The target was the putative HNH nuclease YajD from Bacilli.

Target sequence: MTDVKFYKSPRWLAKRDSILRRDKYECQNCKRYFKNKEAKTVHHIYFYEDYPKLSLVSWNLISLCNECHNKMHNRFDDTPTKLGIILQEKKKKEFENWLTPLLIVIKIEVLRERLG

Starting nanobody (VHH), numbered sequentially along the chain: QVQLQESGGGLVQPGGSLRLSCAASGTTSGFVLMGWYRQAPGKERELVASIYLSGSTLYAESVEGRFTISRDNVKNTLYLQMNSLKPEDTAMYYCRDFITGSWGQGTQVTVSS

Computed backbone of the complex, before any changes:
């Protein structure tokens, strides 16, 4: 589950600091419920293990307190909880935009078969 | 982290049918963009069919109307139903997760009289 080398990398540490500053060091989930709690971690909305190419993409990163961060993963199978899925749903348009070049490549591969 | 395991290949006569399965694990997104490829001896690997999370599908012209890609989101399993098989469908068939770039090991389909 945890890629220790990535999370110790200078690129991640710099990106983490940038996201914490963007979020004013406040847990963004607690803020939705009008609670002020310090962010302690930066969470990958689409999980790093599944989407390493989104690991440093700002729309995919959100500052959370430890309590909220622990609520994003099911402990037994490491799938997203209901709260984790809600965060992913809020980023659905950004995710679909990220997929668009890949969908174009797939259409081109089908077209090449038809032309050949 | 995605693990893909294909099954269902075999020897079949022309006009016959086979159903290929691809069991996948380790993905939290649940088969956002998946596909089947095939590679005949001496040829390049070619895309046969793909399916997007919405259910939208694409097929190579050579298999359209004969093959059906589908998935079971509960079982995290991708399927390829192959009907009206022809000798030219003989190939190693591979499952692919386009998001991770992962491939399965392949399952052989041989169509011979």
């Amino acid at each position: 589950m945890t890629d220790v080398k990535f999370y110790k990398s200078p690129r991640w540490l710099a990106k983490r600091d940038s996201i914490l500053r963007r979020d004013k060091y406040e847990c963004q989930n607690c803020k939705r419920y009008f609670k002020n709690k310090e962010a302690k971690t930066v969470h990958h909305i689409y999980f790093y293990e599944d989407y390493p190419k989104l690991s440093l993409v700002s729309w995919n990163l959100i500052s959370l307190c430890n309590e909220c961060h622990n609520k994003m993963h099911n402990r037994f199978d490491d799938t997203p909880t209901k709260l984790g899925i809600i965060l992913q749903e809020k980023k659905k348009k950004e995710f679909e935009n990220w997929l668009t070049p890949l969908l174009i490549v797939i259409k081109i591969e089908v077209l090449r078969e038809r032309l050949g | 982290q995605v693990q893909l395991q294909e099954s269902g290949g075999g020897l079949v006569q022309p006009g016959g049918s086979l159903r290929l399965s691809c069991a996948a694990s380790g993905t939290t997104s649940g088969f956002v963009l998946m596909g089947w490829y095939r590679q005949a001896p001496g040829k390049e690997r070619e895309l046969v069919a793909s399916i997007y999370l919405s259910g939208s599908t694409l097929y190579a012209e050579s298999v359209e109307g004969r093959f059906t890609i589908s998935r079971d989101n509960v079982k995290n399993t991708l399927y390829l139903q192959m009907n009206s098989l022809k000798p030219e469908d003989t190939a190693m068939y591979y499952c692919r997760d386009f998001i991770t770039g992962s491939w399965g090991q392949g399952t052989q389909v041989t169509v011979s009289s």

All structures, and every judgement of whether a mutation strengthened or weakened binding, were computed rather than measured.

The first candidate carried T27N in CDR1 and F98A in CDR3, and was predicted to bind more weakly than its parent, the starting nanobody. Binder F98 had rested against L102 and I106 on a target helix, while T27 only grazed target D50. The candidate could not be placed reliably on the target. Loss of the aromatic ring from a hydrophobic patch was a plausible cause, although the two mutations were not separated.

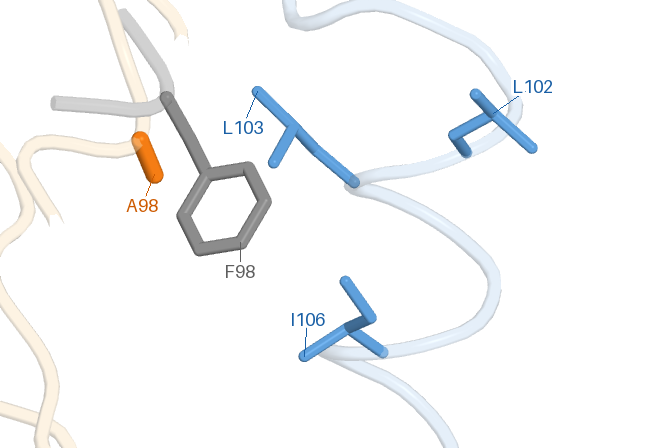
F98A beside target L102, L103 and I106, with the old side chain in gray, the new one in orange and target residues in blue. Throughout, dashed lines are the polar contacts of just the one model drawn; the discussion ignores those that don't recur across predictions.

The CDR1 mutations G26R and V32L together gave a lower predicted affinity. In the parent, G26 lay at the edge of target D50 and V32 sat against target F95. An arginine near an aspartate might have formed a salt bridge, but no dependable model of the complex emerged to support one.

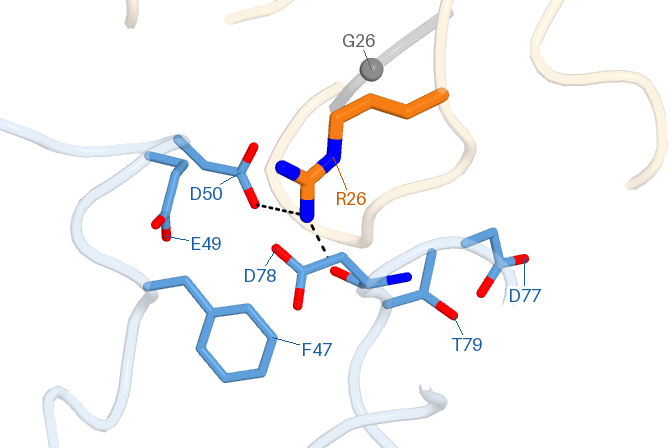
G26R with target F47, E49, D50, D77, D78 and T79.

A candidate with F98R and T100D, both in CDR3, was expected to be a weaker binder. Its binding mode was uncertain, but the parent suggested two possible costs. F98R put a charge where the ring had met target L102 and I106, and T100D put an acid at a position that had brushed the equally acidic target D50.

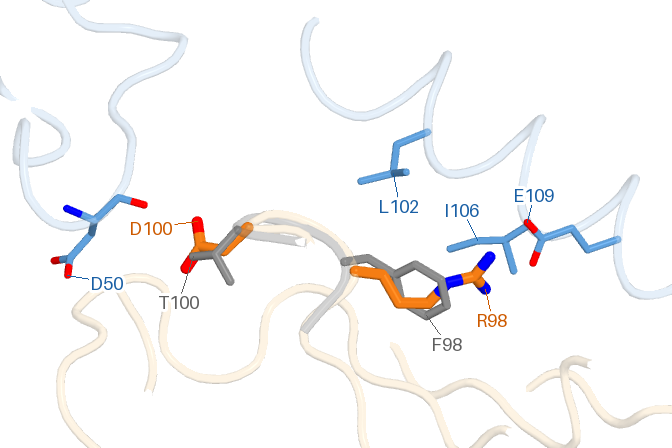
F98R and T100D laid onto the parent's pose, with target D50, L102, I106 and E109.

With Y52R in CDR2 and T100V in CDR3, the nanobody was predicted to bind more weakly. Binder Y52 had leaned on target L99, a nonpolar neighbour that probably suited a ring better than a charged group. T100V removed a hydroxyl near target D50. Without a trustworthy pose, neither mutation could be singled out.

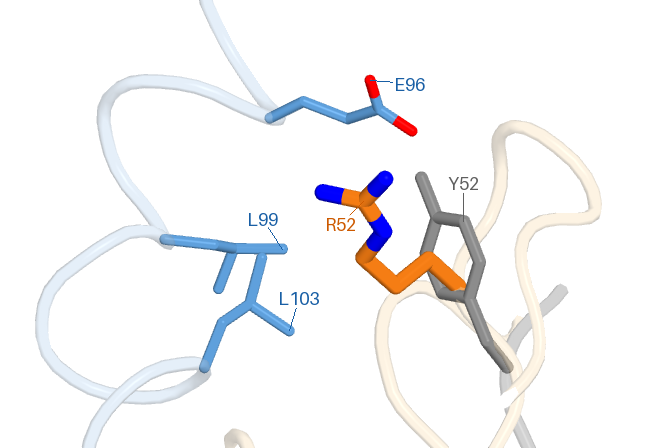
Y52R with target E96, L99 and L103.

Predicted affinity was lower when G26A and L33F were combined in CDR1. Binder G26 had made only marginal contact with target D50, whereas L33 fitted among target L102, L103 and I106. A rigid phenyl ring may have been too bulky for that site, though the candidate gave no reliable structure in which to check.

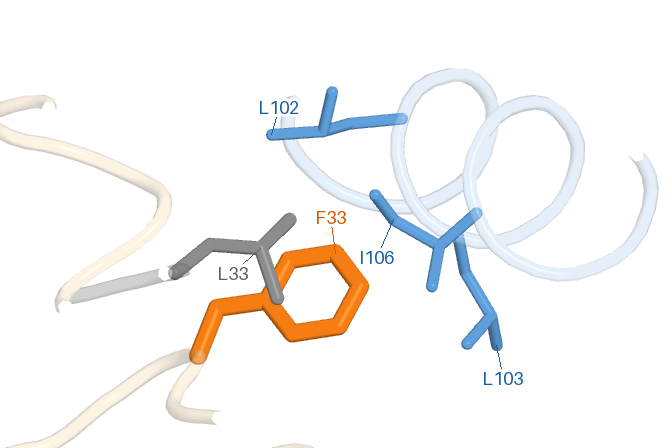
L33F among target L102, L103 and I106.

V32L alone was expected to make the starting nanobody a weaker binder. The valine had contacted target F95, and the position of the leucine could not be established. This small extension was therefore unfavourable in this parent even without G26R, perhaps because the loop, as it then lay, could not accommodate it.

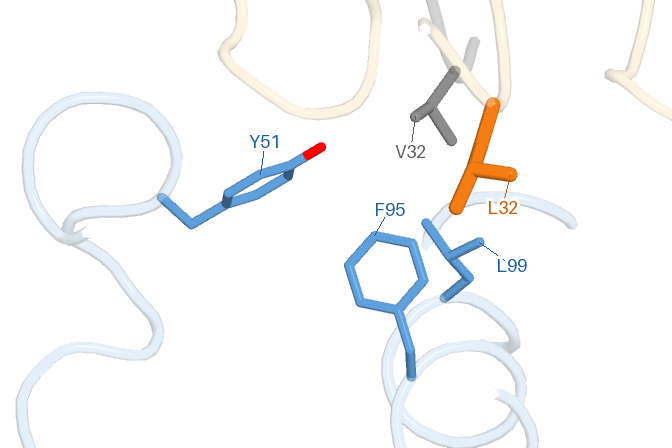
V32L with target Y51, F95 and L99.

The candidate combining S29R in CDR1 with L53M in CDR2 was predicted to bind far more tightly and became the parent. Binder S29 had touched and hydrogen-bonded to target Y51. R29 instead bonded to the backbone of target D50 and lay against both D50 and Y51, as a long side chain with a polar tip can. Binder T27 also gained a hydrogen bond to D50. M53 just reached target F95 and L99, where L53 had made no lasting contact. The contacts pointed toward the arginine, but neither mutation was tested alone.

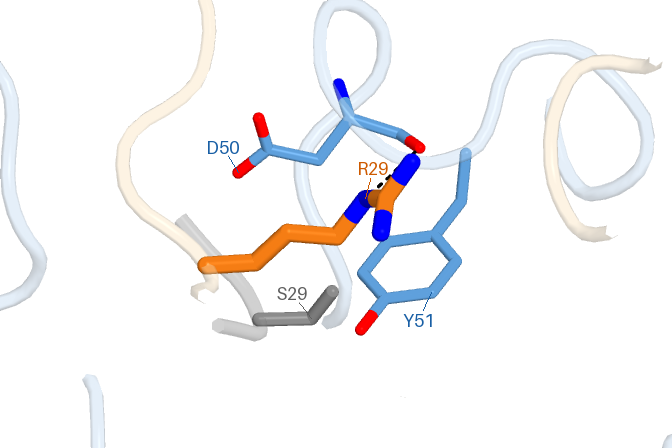
S29R with target D50 and Y51.

Adding T28N and F31L in CDR1 gave a higher predicted affinity, and both were carried forward. In the parent, T28 rested on target T79. N28 kept that contact and added a hydrogen bond to the backbone of target D77, plausibly through the longer reach of its amide. Neither F31 nor L31 engaged the target steadily, although an effect on loop shape remained possible. The improvement came despite the loss of a contact between binder V32 and target L99, and of a backbone hydrogen bond from binder E61 to target E113.

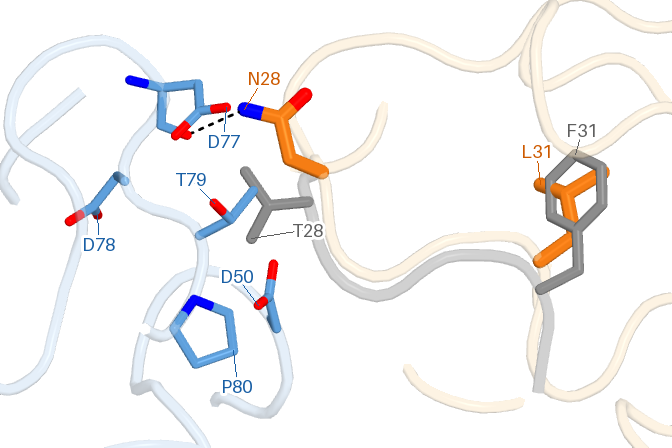
T28N and F31L with target D50, D77, D78, T79 and P80.

V32L was then introduced into this parent, and the candidate was predicted to bind more tightly, becoming the parent in turn. Valine and leucine alike only skimmed target Y51, so direct contact did not explain the gain. Elsewhere, binder Y52 moved from target L99 to I106 and K107, and binder M53 settled on L99. Binder L47 and F98 lost contact with target I106 and L102, respectively. The leucine may have acted by shifting how CDR2 met the helix. Its opposite effect in the starting nanobody showed that the outcome depended on the surrounding sequence.

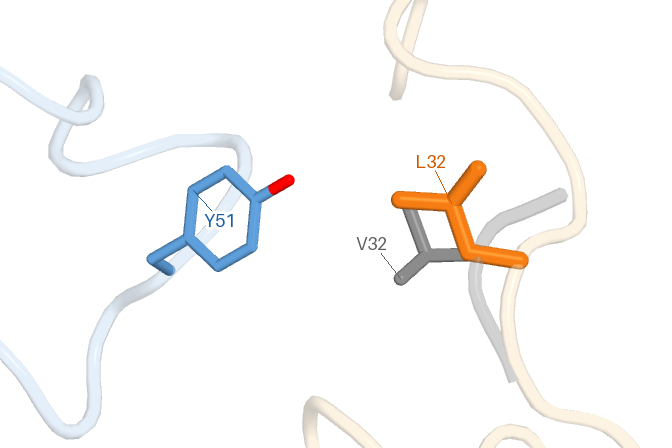
V32L beside target Y51.

The CDR2 mutation L58G lowered the predicted affinity. L58 had covered target K107 and V110, whereas glycine retained only a faint contact with V110. Binder Y52 also lost target L103, although F98 regained target L102 and E61 moved away from the like charge of target E113. These compensations apparently did not make up for the missing hydrophobic side chain.

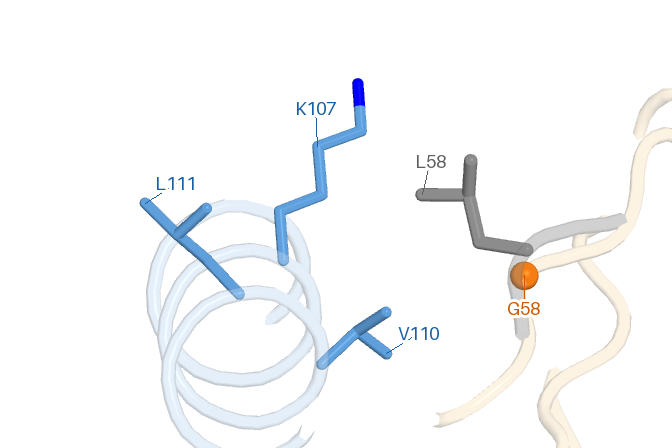
L58G with target K107, V110 and L111.

A candidate bearing Y52W and L58F in CDR2 was expected to be a much weaker binder. In the parent, Y52 lay across target L103, I106 and K107, and L58 adjoined it on K107 and V110. Enlarging both may have crowded this stretch of helix, but the candidate could not be modelled with confidence.

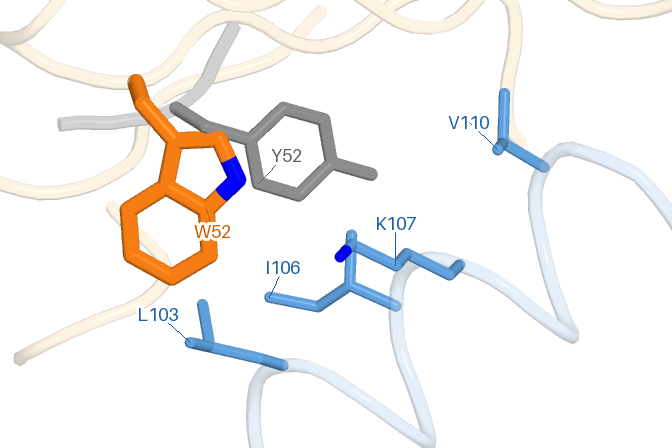
Y52W laid onto the parent's pose, with target L103, I106, K107 and V110.

With L33D in CDR1 and I99N in CDR3, predicted affinity was far lower. Binder L33 had occupied the patch formed by target L102, L103 and I106, and I99 had pressed against target Y51. No reliable pose was obtained. Both mutations replaced nonpolar contacts with polar groups, and burying an aspartate among aliphatic side chains would probably have been especially costly.

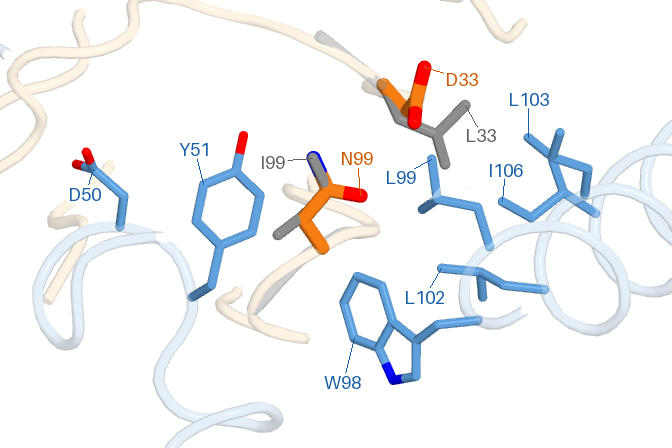
L33D and I99N laid onto the parent's pose, with target residues including Y51, L102, L103 and I106.

The CDR1 pair T27H and L33I was predicted to make the nanobody bind far more weakly. Histidine may have disrupted the hydrogen bond from binder T27 to target D50. Isoleucine kept the hydrophobicity of L33 but branched closer to the backbone, which could have spoiled the fit against target L102, L103 and I106. The complex was too uncertain to distinguish these explanations.

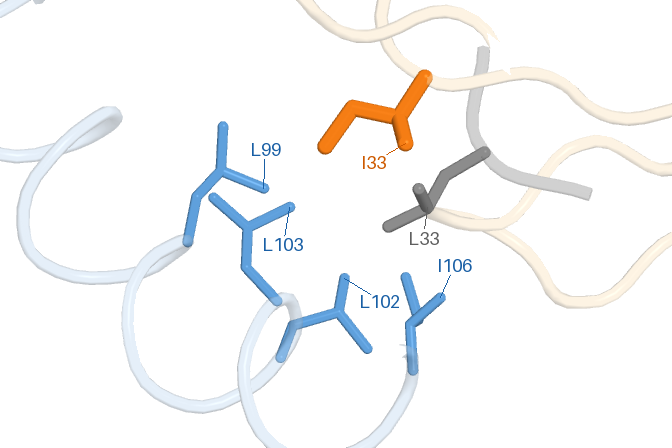
L33I with target L99, L102, L103 and I106.

L32F, a single mutation in CDR1, gave a much lower predicted affinity. L32 had lightly touched target Y51, and F32 made no persistent target contact. So small a loss did not account for the outcome. As with V32L, an indirect effect of side-chain size on the loop seemed possible.

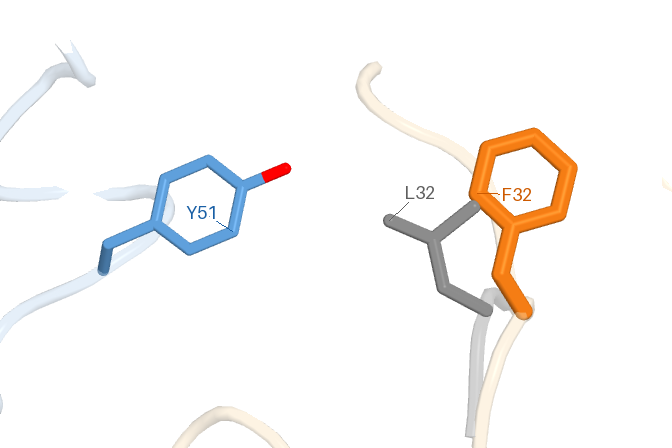
L32F beside target Y51.

The candidate with Y52L and M53L in CDR2 was expected to be a weaker binder. Where Y52 had spanned target L103, I106 and K107, L52 only grazed L103 and I106. L53 preserved the methionine's contact with target L99. Binder Y37 also lost its packing against target E109, while F98 regained target L102. Reduced coverage at position 52 was the likelier cause, though it was not isolated.

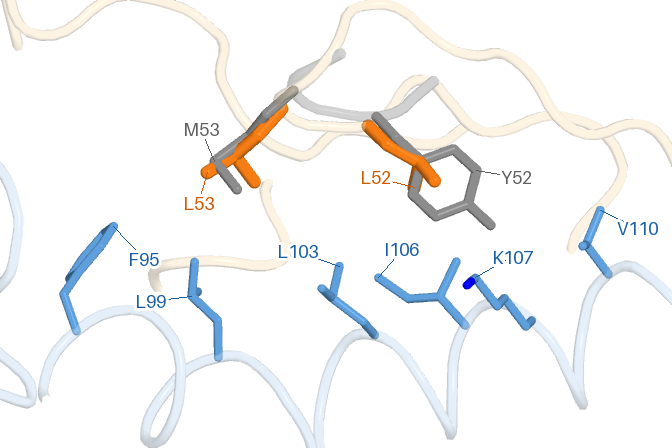
Y52L and M53L with target F95, L99, L103, I106, K107 and V110.

With R29H alone in CDR1, the nanobody was predicted to bind far more weakly. R29 had hydrogen-bonded to the backbone of target D50 while lying along D50 and Y51, and the histidine candidate had no well-defined placement. A shorter, mostly uncharged ring probably could not reproduce that arrangement, consistent with a role for arginine in the earlier gain.

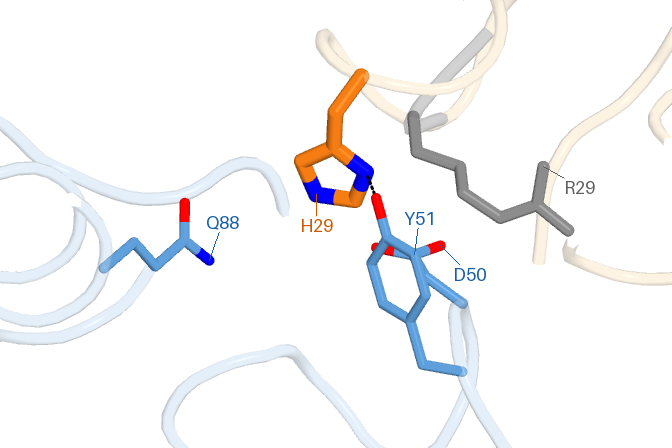
R29H with target D50, Y51 and Q88.

Predicted affinity was much lower for S50G in CDR2. Binder S50 had barely reached target I106 and V110, and glycine made no steady contact. Binder Y52 lost target K107, yet L47 gained target I106, and both S62 and the backbone of E61 gained hydrogen bonds to target E113. These contacts did not explain the size of the drop. Glycine may have loosened the strand supporting CDR2.

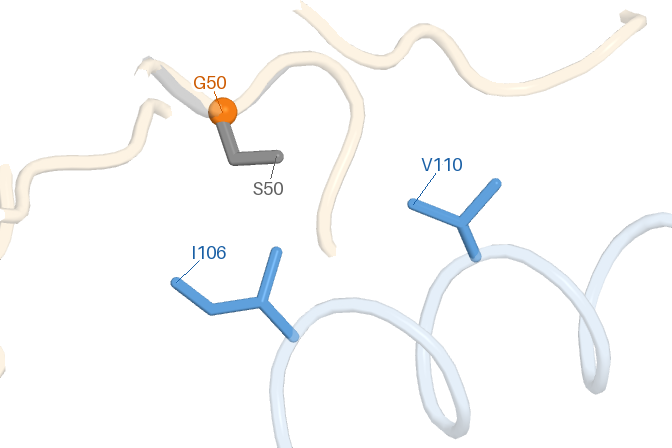
S50G with target I106 and V110.

The best design overall carried T28N, S29R, F31L, V32L and L53M. It was predicted to bind far more tightly than the starting nanobody, and its interface was modelled with confidence.

Final sequence: QVQLQESGGGLVQPGGSLRLSCAASGTNRGLLLMGWYRQAPGKERELVASIYMSGSTLYAESVEGRFTISRDNVKNTLYLQMNSLKPEDTAMYYCRDFITGSWGQGTQVTVSS

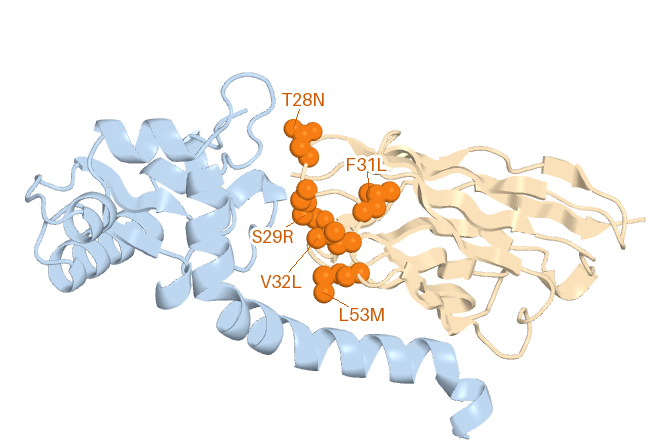
The final complex, with the target in pale blue, the binder in pale orange and side chains that differ from the start as orange spheres.

Taken together, the predictions favoured a binder that covered the target's helical face from L99 to V110 with closely fitted, largely nonpolar side chains. Binder L33 sat among target L102, L103 and I106, and Y52 spanned L103, I106 and K107. Around them, binder M53 met target L99, L58 met K107 and V110, and F98 met I106. At a second site, the predictions favoured hydrogen-bonding side chains in CDR1, with T27 and R29 engaging target D50 and N28 reaching the backbone of target D77. The framework added a hydrogen bond from Y37 to target E109 and salt bridges from E46 and E64 to target R112 and R114, respectively, although these positions were never varied.

The predictions disfavoured glycine at binder positions 50 and 58, histidine at 29 and phenylalanine at 32, where leucine helped only after other mutations were in place. Candidates that altered the charge, size or shape of L33, Y52 or F98 also had lower predicted affinity, though each carried a second mutation. The favoured pattern was to keep leucine at 33 and 58, tyrosine at 52 and phenylalanine at 98 against the helix, with arginine at 29 and asparagine at 28 bonding to the target's backbone.